# Designing an antibody Fv against an excisionase family DNA-binding protein

Target, an excisionase family DNA-binding protein from Actinomycetes: MSPCDHGDSDPTVALLSVEEAARRLGIGRTVCYRLISAGELESVTVGRLRRVPADAIPEYVSRLRASSRPLVQSAA

Starting Fv, with heavy chain (HC) and light chain (LC) each numbered sequentially: VH: QVQLQQSGPGLVKPSQTLSLTCAISGDSSIDDEDFLNWIRQSPSRGLEWLGRILAYDPGANDYALSVKSRITINPDTSKNQFSLQLNSVTPEDTAVYYCARVGQEGNLHLAIWGQGTLVTVSS VL: DIQMTQSPSSLSASVGDRVTITCRASQTRSSKLAWYQQKPGKAPKLLIYAASKLGSGVPSRFSGSGSGTDFTLTISSLQPEDFATYYCQQRGLTITFGQGTKVEIK

Co-folded model of the target and the binder:
Amino acid sequence: MSPCDHGDSDPTVALLSVEEAARRLGIGRTVCYRLISAGELESVTVGRLRRVPADAIPEYVSRLRASSRPLVQSAA
Amino acid sequence: QVQLQQSGPGLVKPSQTLSLTCAISGDSSIDDEDFLNWIRQSPSRGLEWLGRILAYDPGANDYALSVKSRITINPDTSKNQFSLQLNSVTPEDTAVYYCARVGQEGNLHLAIWGQGTLVTVSS
Amino acid sequence: DIQMTQSPSSLSASVGDRVTITCRASQTRSSKLAWYQQKPGKAPKLLIYAASKLGSGVPSRFSGSGSGTDFTLTISSLQPEDFATYYCQQRGLTITFGQGTKVEIK
């Protein structure tokens, strides 16, 4: 069993590893890093570690759902 | 505190390869999860981002379209450094070159910069 | 690629003046915009991130606003140390900077 069991499935964890964020989004780690680098998925650094705030997941999904519809009228 | 120290030659001949190194010091090392960037600045083009790498996942590396065919950025974790190589340079590549990494979070903006290295491309 | 256009390219101002610099992105950039200050011989210094949030140690006379494609940096009362060049910067898969605005003593 992975030593990160609590982080993988614990809904109270406030800061996710990028791998856990990717898993929760159903995407690969590389894609998740690309979303982070493009500024689409919020991340923070804690020392040398990059983390994704847990509430960034639903926030990103919400924006993705909005962008899948015509956004011109709502953005204006 | 994290500091970036640049080194490399300041004069490069046309058609040669520009090579610079950025050393990371302080409480940090090249970490697999850090985005490491190169930027240059010239009077004619201003500030120009060249590319960024992620040592942990090179599939997340990205390069500016204007240099993508000529640029290589490599980590060297054993020396806690990363490098810039720009092939086939012309005088239009004359610029001050900066390495940079992201700082305090929320949005991955470049808050930690090296001191800059003027590289002149001239015969 | 995203184009960033700053206006004006340069301006002259006196200490105490209110200075406004604008930046227009070729595509919508609501929260991915930063402003940098650069003095001769120095690396750029982050002033504003996320369009409106002050960087660490940045005086409150600096403010950022805007969303979508139009963004503004304001210096409410220009100080002698504020004579510098200012750049906006957007971030996506690529990073692009505006061409800069030089703020000079009148």

Nothing was measured in the laboratory; all structures and effects on binding are computed predictions.

## 1. HC D31Q

The change D31Q, in CDR-H1, was predicted to be severely damaging and was discarded. HC Asp31 had only grazed target Arg48, yet the variant could not be placed reliably on the target. So slight a contact does not explain the loss.

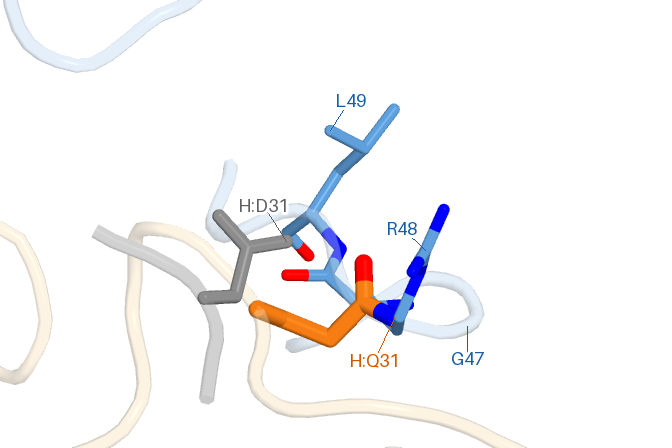
HC D31Q laid onto the earlier design's pose, with the old side chain gray, the new one orange, and target Gly47, Arg48 and Leu49 blue. These views use one predicted model apiece and draw its polar contacts as dashes; only those that persist from model to model count as bonds in the text.

## 2. HC E105G

In CDR-H3, E105G was predicted to be advantageous, and this variant became the best design so far. HC Glu105 had scarcely reached Thr45, on a target strand, whereas glycine hydrogen-bonded to it through the backbone. Removing the side chain probably let the loop approach the strand, outweighing contacts lost with target Arg34 and Arg50.

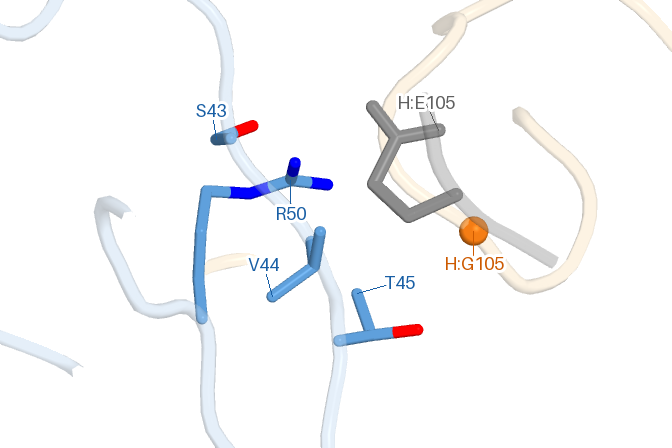
HC E105G with target Ser43, Val44, Thr45 and Arg50.

## 3. HC Y56T and LC K32F

Together, these changes were predicted to be damaging, and neither was kept. In CDR-H2, HC Tyr56 had hydrogen-bonded to target Glu19 and Arg29 and lain against Arg29 and Tyr33; threonine made only marginal contact. In CDR-L1, phenylalanine preserved the packing of LC Lys32 against target Gly39 but lost its salt bridge to Glu40. Either loss could have contributed.

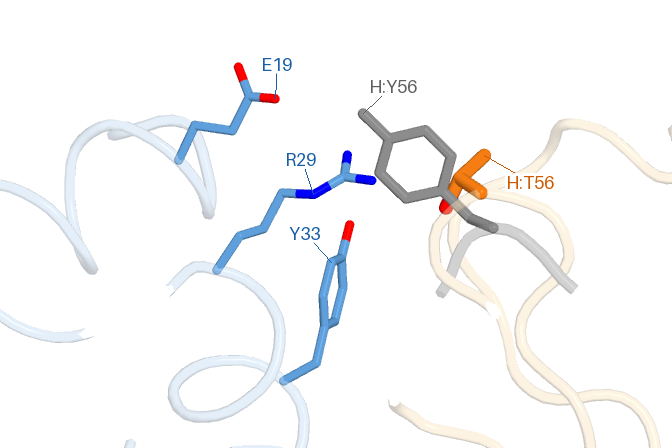
HC Y56T with target Glu19, Arg29 and Tyr33.

## 4. HC F35L

The prediction for F35L, in CDR-H1, was severely damaging, so phenylalanine stayed. HC Phe35 had rested against Ser37 on a target helix, and leucine gave no dependable model of the complex. The broad, flat ring may provide support that a smaller, branched side chain cannot.

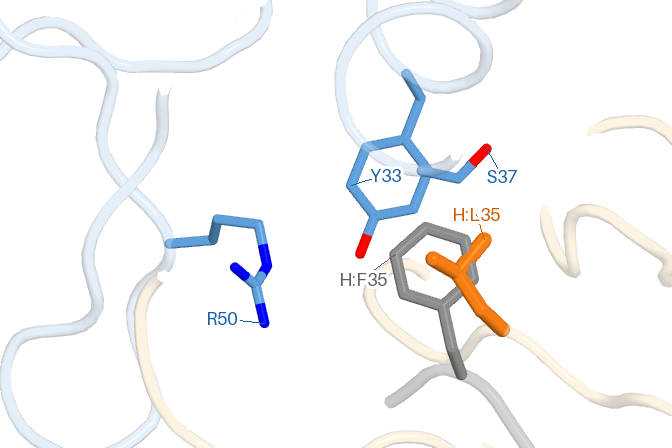
HC F35L with target Tyr33, Ser37 and Arg50.

## 5. HC A60V and LC R91L

This pair was predicted to be advantageous and joined HC E105G in the best design so far. In CDR-H2, HC Val60 packed against target Thr30 and Tyr33, which alanine had only brushed. In CDR-L3, LC Leu91 exchanged the arginine's hydrogen bonds to the backbone of target Ile36 and Ser37 for contact with Ala38. Nonpolar packing along the helix plausibly helped, although neither change was tested alone.

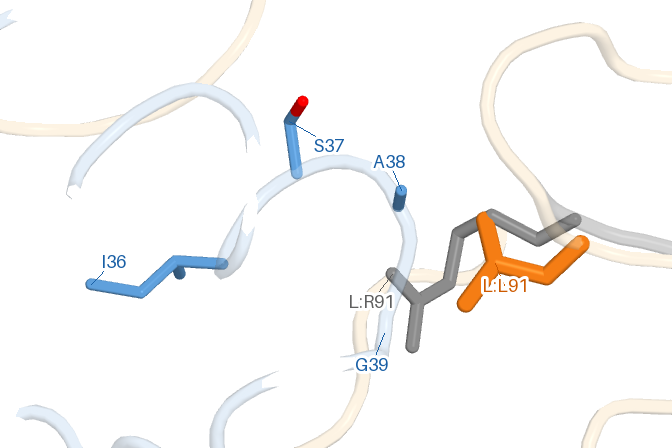
LC R91L with target Ile36, Ser37, Ala38 and Gly39.

## 6. HC D57S

Serine at this CDR-H2 position was predicted to be severely damaging and was rejected. HC Asp57 had formed a salt bridge with target Arg29, hydrogen-bonded to Thr30 and packed against both residues and Tyr33. Serine offered only a hydrogen bond to Arg29, suggesting that a small, neutral group could not replace the carboxylate's charge and reach.

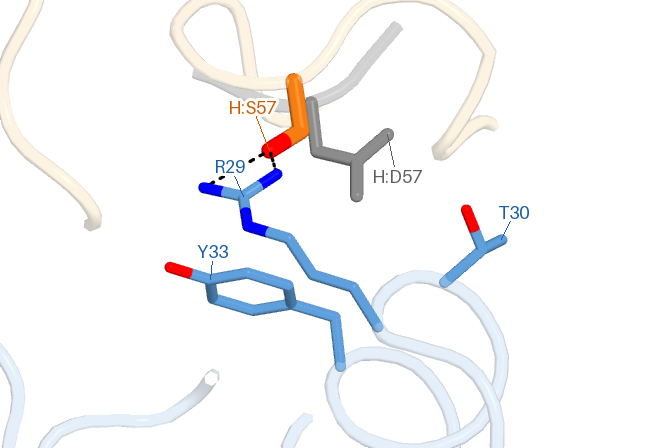
HC D57S with target Arg29, Thr30 and Tyr33.

## 7. HC D32N/L108N

The variant D32N/L108N was predicted to be highly damaging and was set aside. Neutralizing HC Asp32, in CDR-H1, removed its salt bridge and packing with target Arg48. In CDR-H3, HC Leu108 had packed against target Ile36 and Ser37; asparagine instead hydrogen-bonded to the Ile36 backbone and to Arg50. These new bonds apparently did not compensate, though the cost could not be assigned to either change.

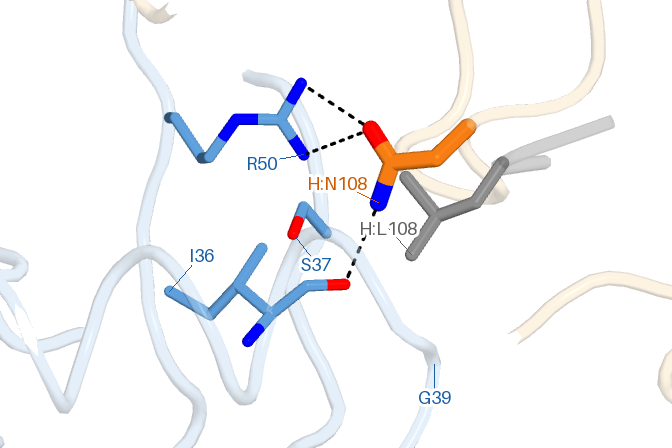
HC L108N with target Ile36, Ser37, Gly39 and Arg50.

## 8. HC Y56S/D57E

These neighboring CDR-H2 changes were predicted to be tolerated, but brought no gain and were not adopted. HC Ser56 lost the tyrosine's packing against target Tyr33. HC Glu57 gave up contact with target Thr30 while retaining the Arg29 salt bridge and packing against Arg29 and Tyr33. Comparison with D57S suggested that an acid mattered more here than its exact length.

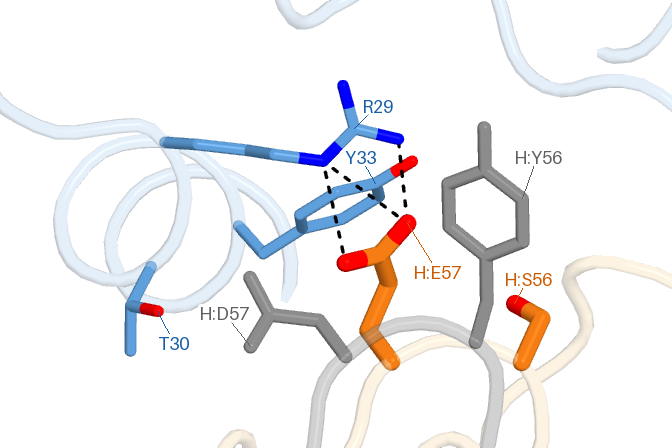
HC Y56S/D57E with target Arg29, Thr30 and Tyr33.

## 9. HC E33D

Shortening this CDR-H1 acid by one methylene group was predicted to be damaging, and glutamate was retained. Like HC Glu33, aspartate hydrogen-bonded to target Tyr33 and the Arg50 backbone. However, it lost packing against target Leu49 and the bonds from its own backbone to Arg48 and Arg50. Glutamate's length probably allowed it to reach the helix while its backbone stayed beside the strand.

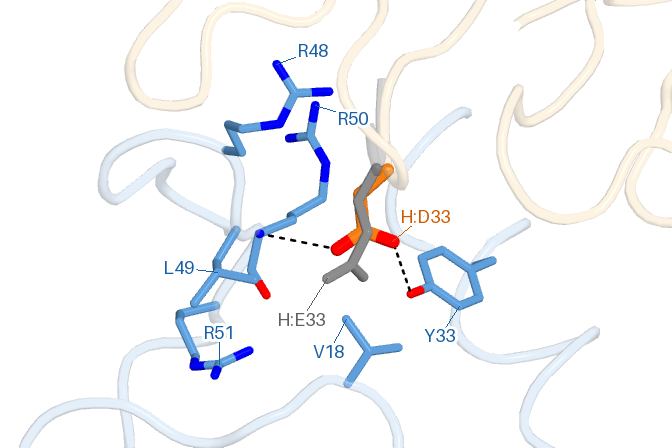
HC E33D with target Val18, Tyr33, Arg48, Leu49, Arg50 and Arg51.

## 10. HC V60I/G105K

Enlarging both residues was predicted to be severely damaging, so the variant was dropped. HC Ile60 packed against target Thr30 and Tyr33 as valine had. HC Lys105 lost glycine's backbone hydrogen bond to target Thr45 and only skimmed the strand. Lysine was therefore the likelier cause, although this variant did not isolate it.

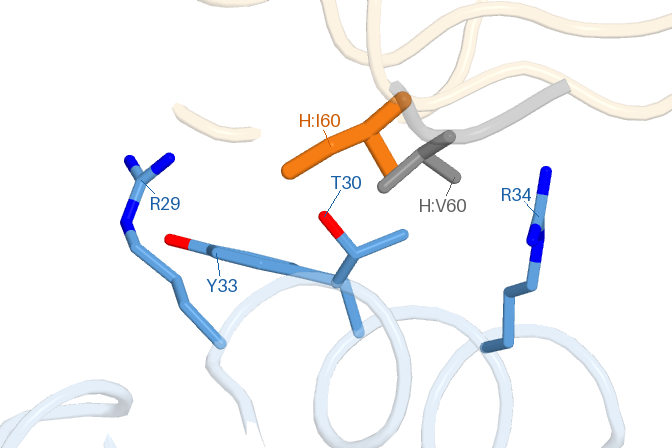
HC V60I with target Arg29, Thr30, Tyr33 and Arg34.

## 11. HC D34Y

With D34Y, in CDR-H1, the prediction was advantageous, and tyrosine was carried into the best design so far. HC Asp34 had formed a salt bridge with target Arg50. Tyrosine instead packed against target Thr45 and Arg48 and hydrogen-bonded to Thr45 and the Gly47 backbone. HC Gly105 also gained a backbone-to-backbone bond with target Thr45. A ring tipped with a hydroxyl seemed to suit this strand and loop better than a charge did.

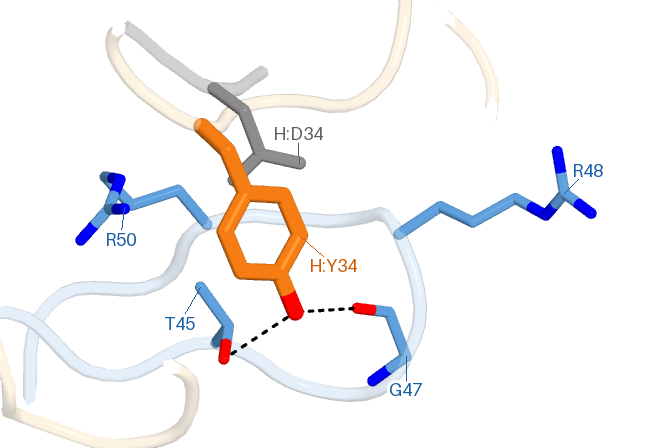
HC D34Y with target Thr45, Gly47, Arg48 and Arg50.

## 12. LC G92S

The CDR-L3 change G92S was predicted to be tolerated, leaving the best design so far unaltered. Serine, like glycine, made only glancing contact with target Ser37 and Ala38. HC Arg52 lost its hydrogen bond to the target Ser37 backbone, with little apparent consequence.

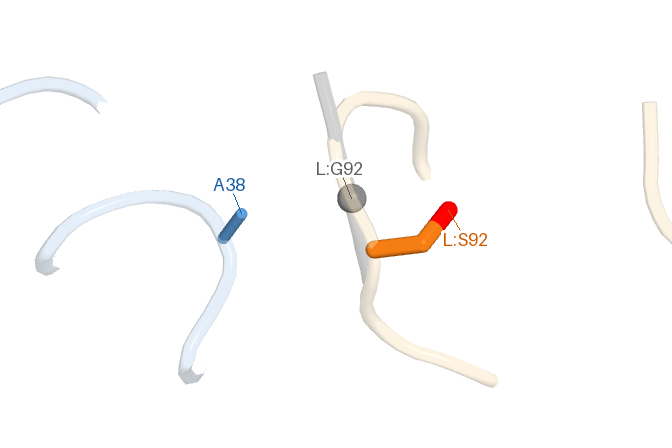
LC G92S with target Ala38.

## 13. HC Y34E

Returning an acid to this position was predicted to be highly damaging, and tyrosine remained. HC Glu34 restored the salt bridge to target Arg50 but surrendered the contacts with Thr45, Gly47 and Arg48. Both acids had now fared worse than tyrosine, supporting the inference that its packing and hydrogen bonds were worth more than the ion pair.

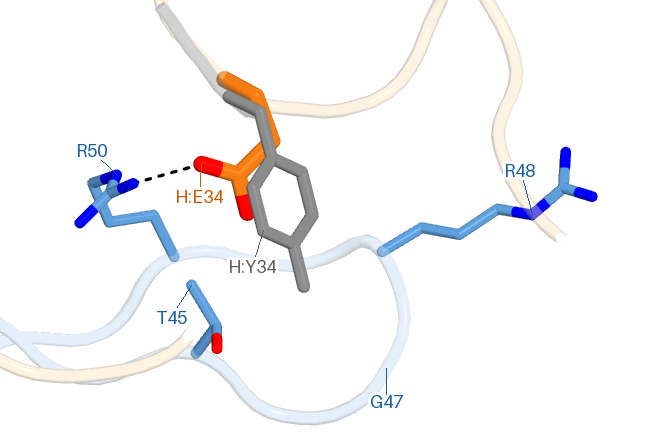
HC Y34E with target Thr45, Gly47, Arg48 and Arg50.

## 14. HC Q104N and LC K32Q

This combination was predicted to be tolerated, without improvement, and was not carried forward. In CDR-H3, HC Asn104 stayed at the fringe of target Thr45, as glutamine had. LC Gln32 lost the salt bridge to target Glu40 and most of its contact with Gly39. That bridge thus appeared dispensable, and was unlikely by itself to explain variant 3.

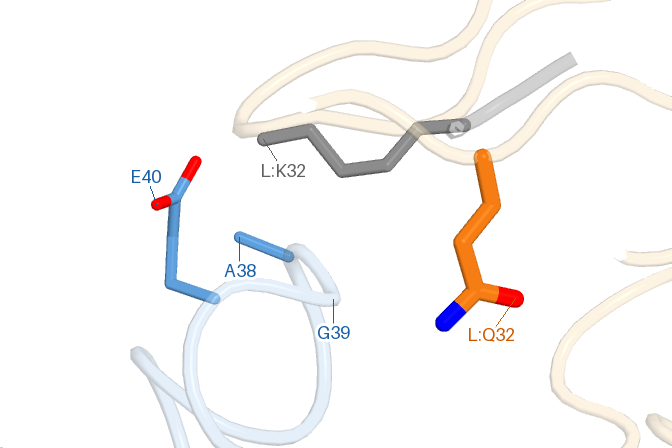
LC K32Q with target Ala38, Gly39 and Glu40.

## 15. HC L54P and LC L91A

Replacing these leucines was predicted to be severely damaging, and both were left in place. HC Leu54, in CDR-H2, had packed against target Tyr33, and LC Leu91 against Ala38. The variant yielded no trustworthy bound structure. Proline may have distorted its loop, or alanine may have left a gap; the effects could not be separated.

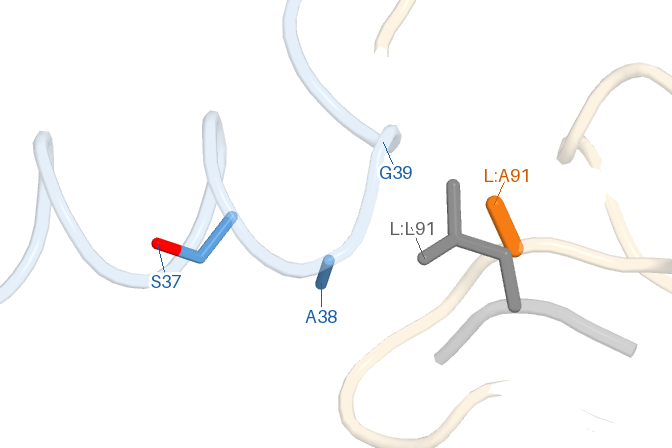
LC L91A with target Ser37, Ala38 and Gly39.

## 16. HC G105I

On its own, G105I was predicted to be highly damaging and was rejected. Isoleucine lost glycine's backbone hydrogen bonds to target Thr45, and HC Tyr34 lost its bond to the same residue. Acidic, basic and nonpolar side chains had all failed to make this backbone contact, suggesting a need for glycine's small size or flexibility.

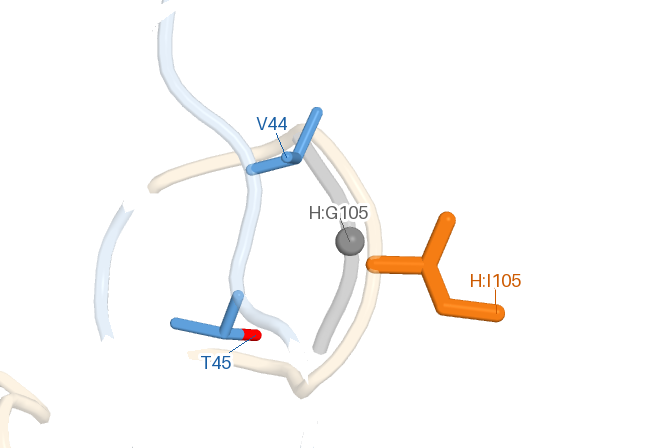
HC G105I with target Val44 and Thr45.

## The final design

Variant 11 was the best overall, combining HC D34Y/A60V/E105G with LC R91L. Its interface was modelled with confidence, and together its changes were predicted to be strongly advantageous relative to the start.

Final sequence: VH: QVQLQQSGPGLVKPSQTLSLTCAISGDSSIDDEYFLNWIRQSPSRGLEWLGRILAYDPGVNDYALSVKSRITINPDTSKNQFSLQLNSVTPEDTAVYYCARVGQGGNLHLAIWGQGTLVTVSS VL: DIQMTQSPSSLSASVGDRVTITCRASQTRSSKLAWYQQKPGKAPKLLIYAASKLGSGVPSRFSGSGSGTDFTLTISSLQPEDFATYYCQQLGLTITFGQGTKVEIK

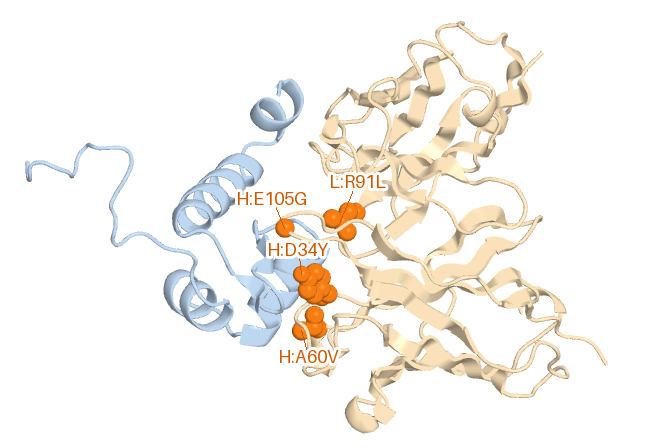
The final complex, with the target pale blue, the binder pale orange and side chains that differ from the start as orange spheres.

## What the target wants from a binder

Along the target's strands and the loop between them, the predictions favored glycine at HC 105 for backbone bonding to Thr45, tyrosine at HC 34 against Thr45, Gly47 and Arg48, and glutamate at HC 33 to span Tyr33 and Arg50. HC Asp27 and Asp32 paired with target Arg48, and HC Asp62 with Arg34, although none was tested alone.

Along the helix, they favored an aromatic ring at HC 35 against target Ser37 and an acid at HC 57 near Arg29 and Thr30, though the final model showed that acid bonded to Thr30 without the earlier salt bridge. Nonpolar packing from HC Leu54, HC Val60 and LC Leu91 covered target Thr30, Tyr33 and Ala38, with support only from paired changes.

The predictions argued against bulk at HC 105, an acid at HC 34, smaller replacements at HC 33, 35 and 57, and glutamine at HC 31. An available salt bridge was not sufficient reason to choose a residue; close packing and backbone hydrogen bonds could count for more.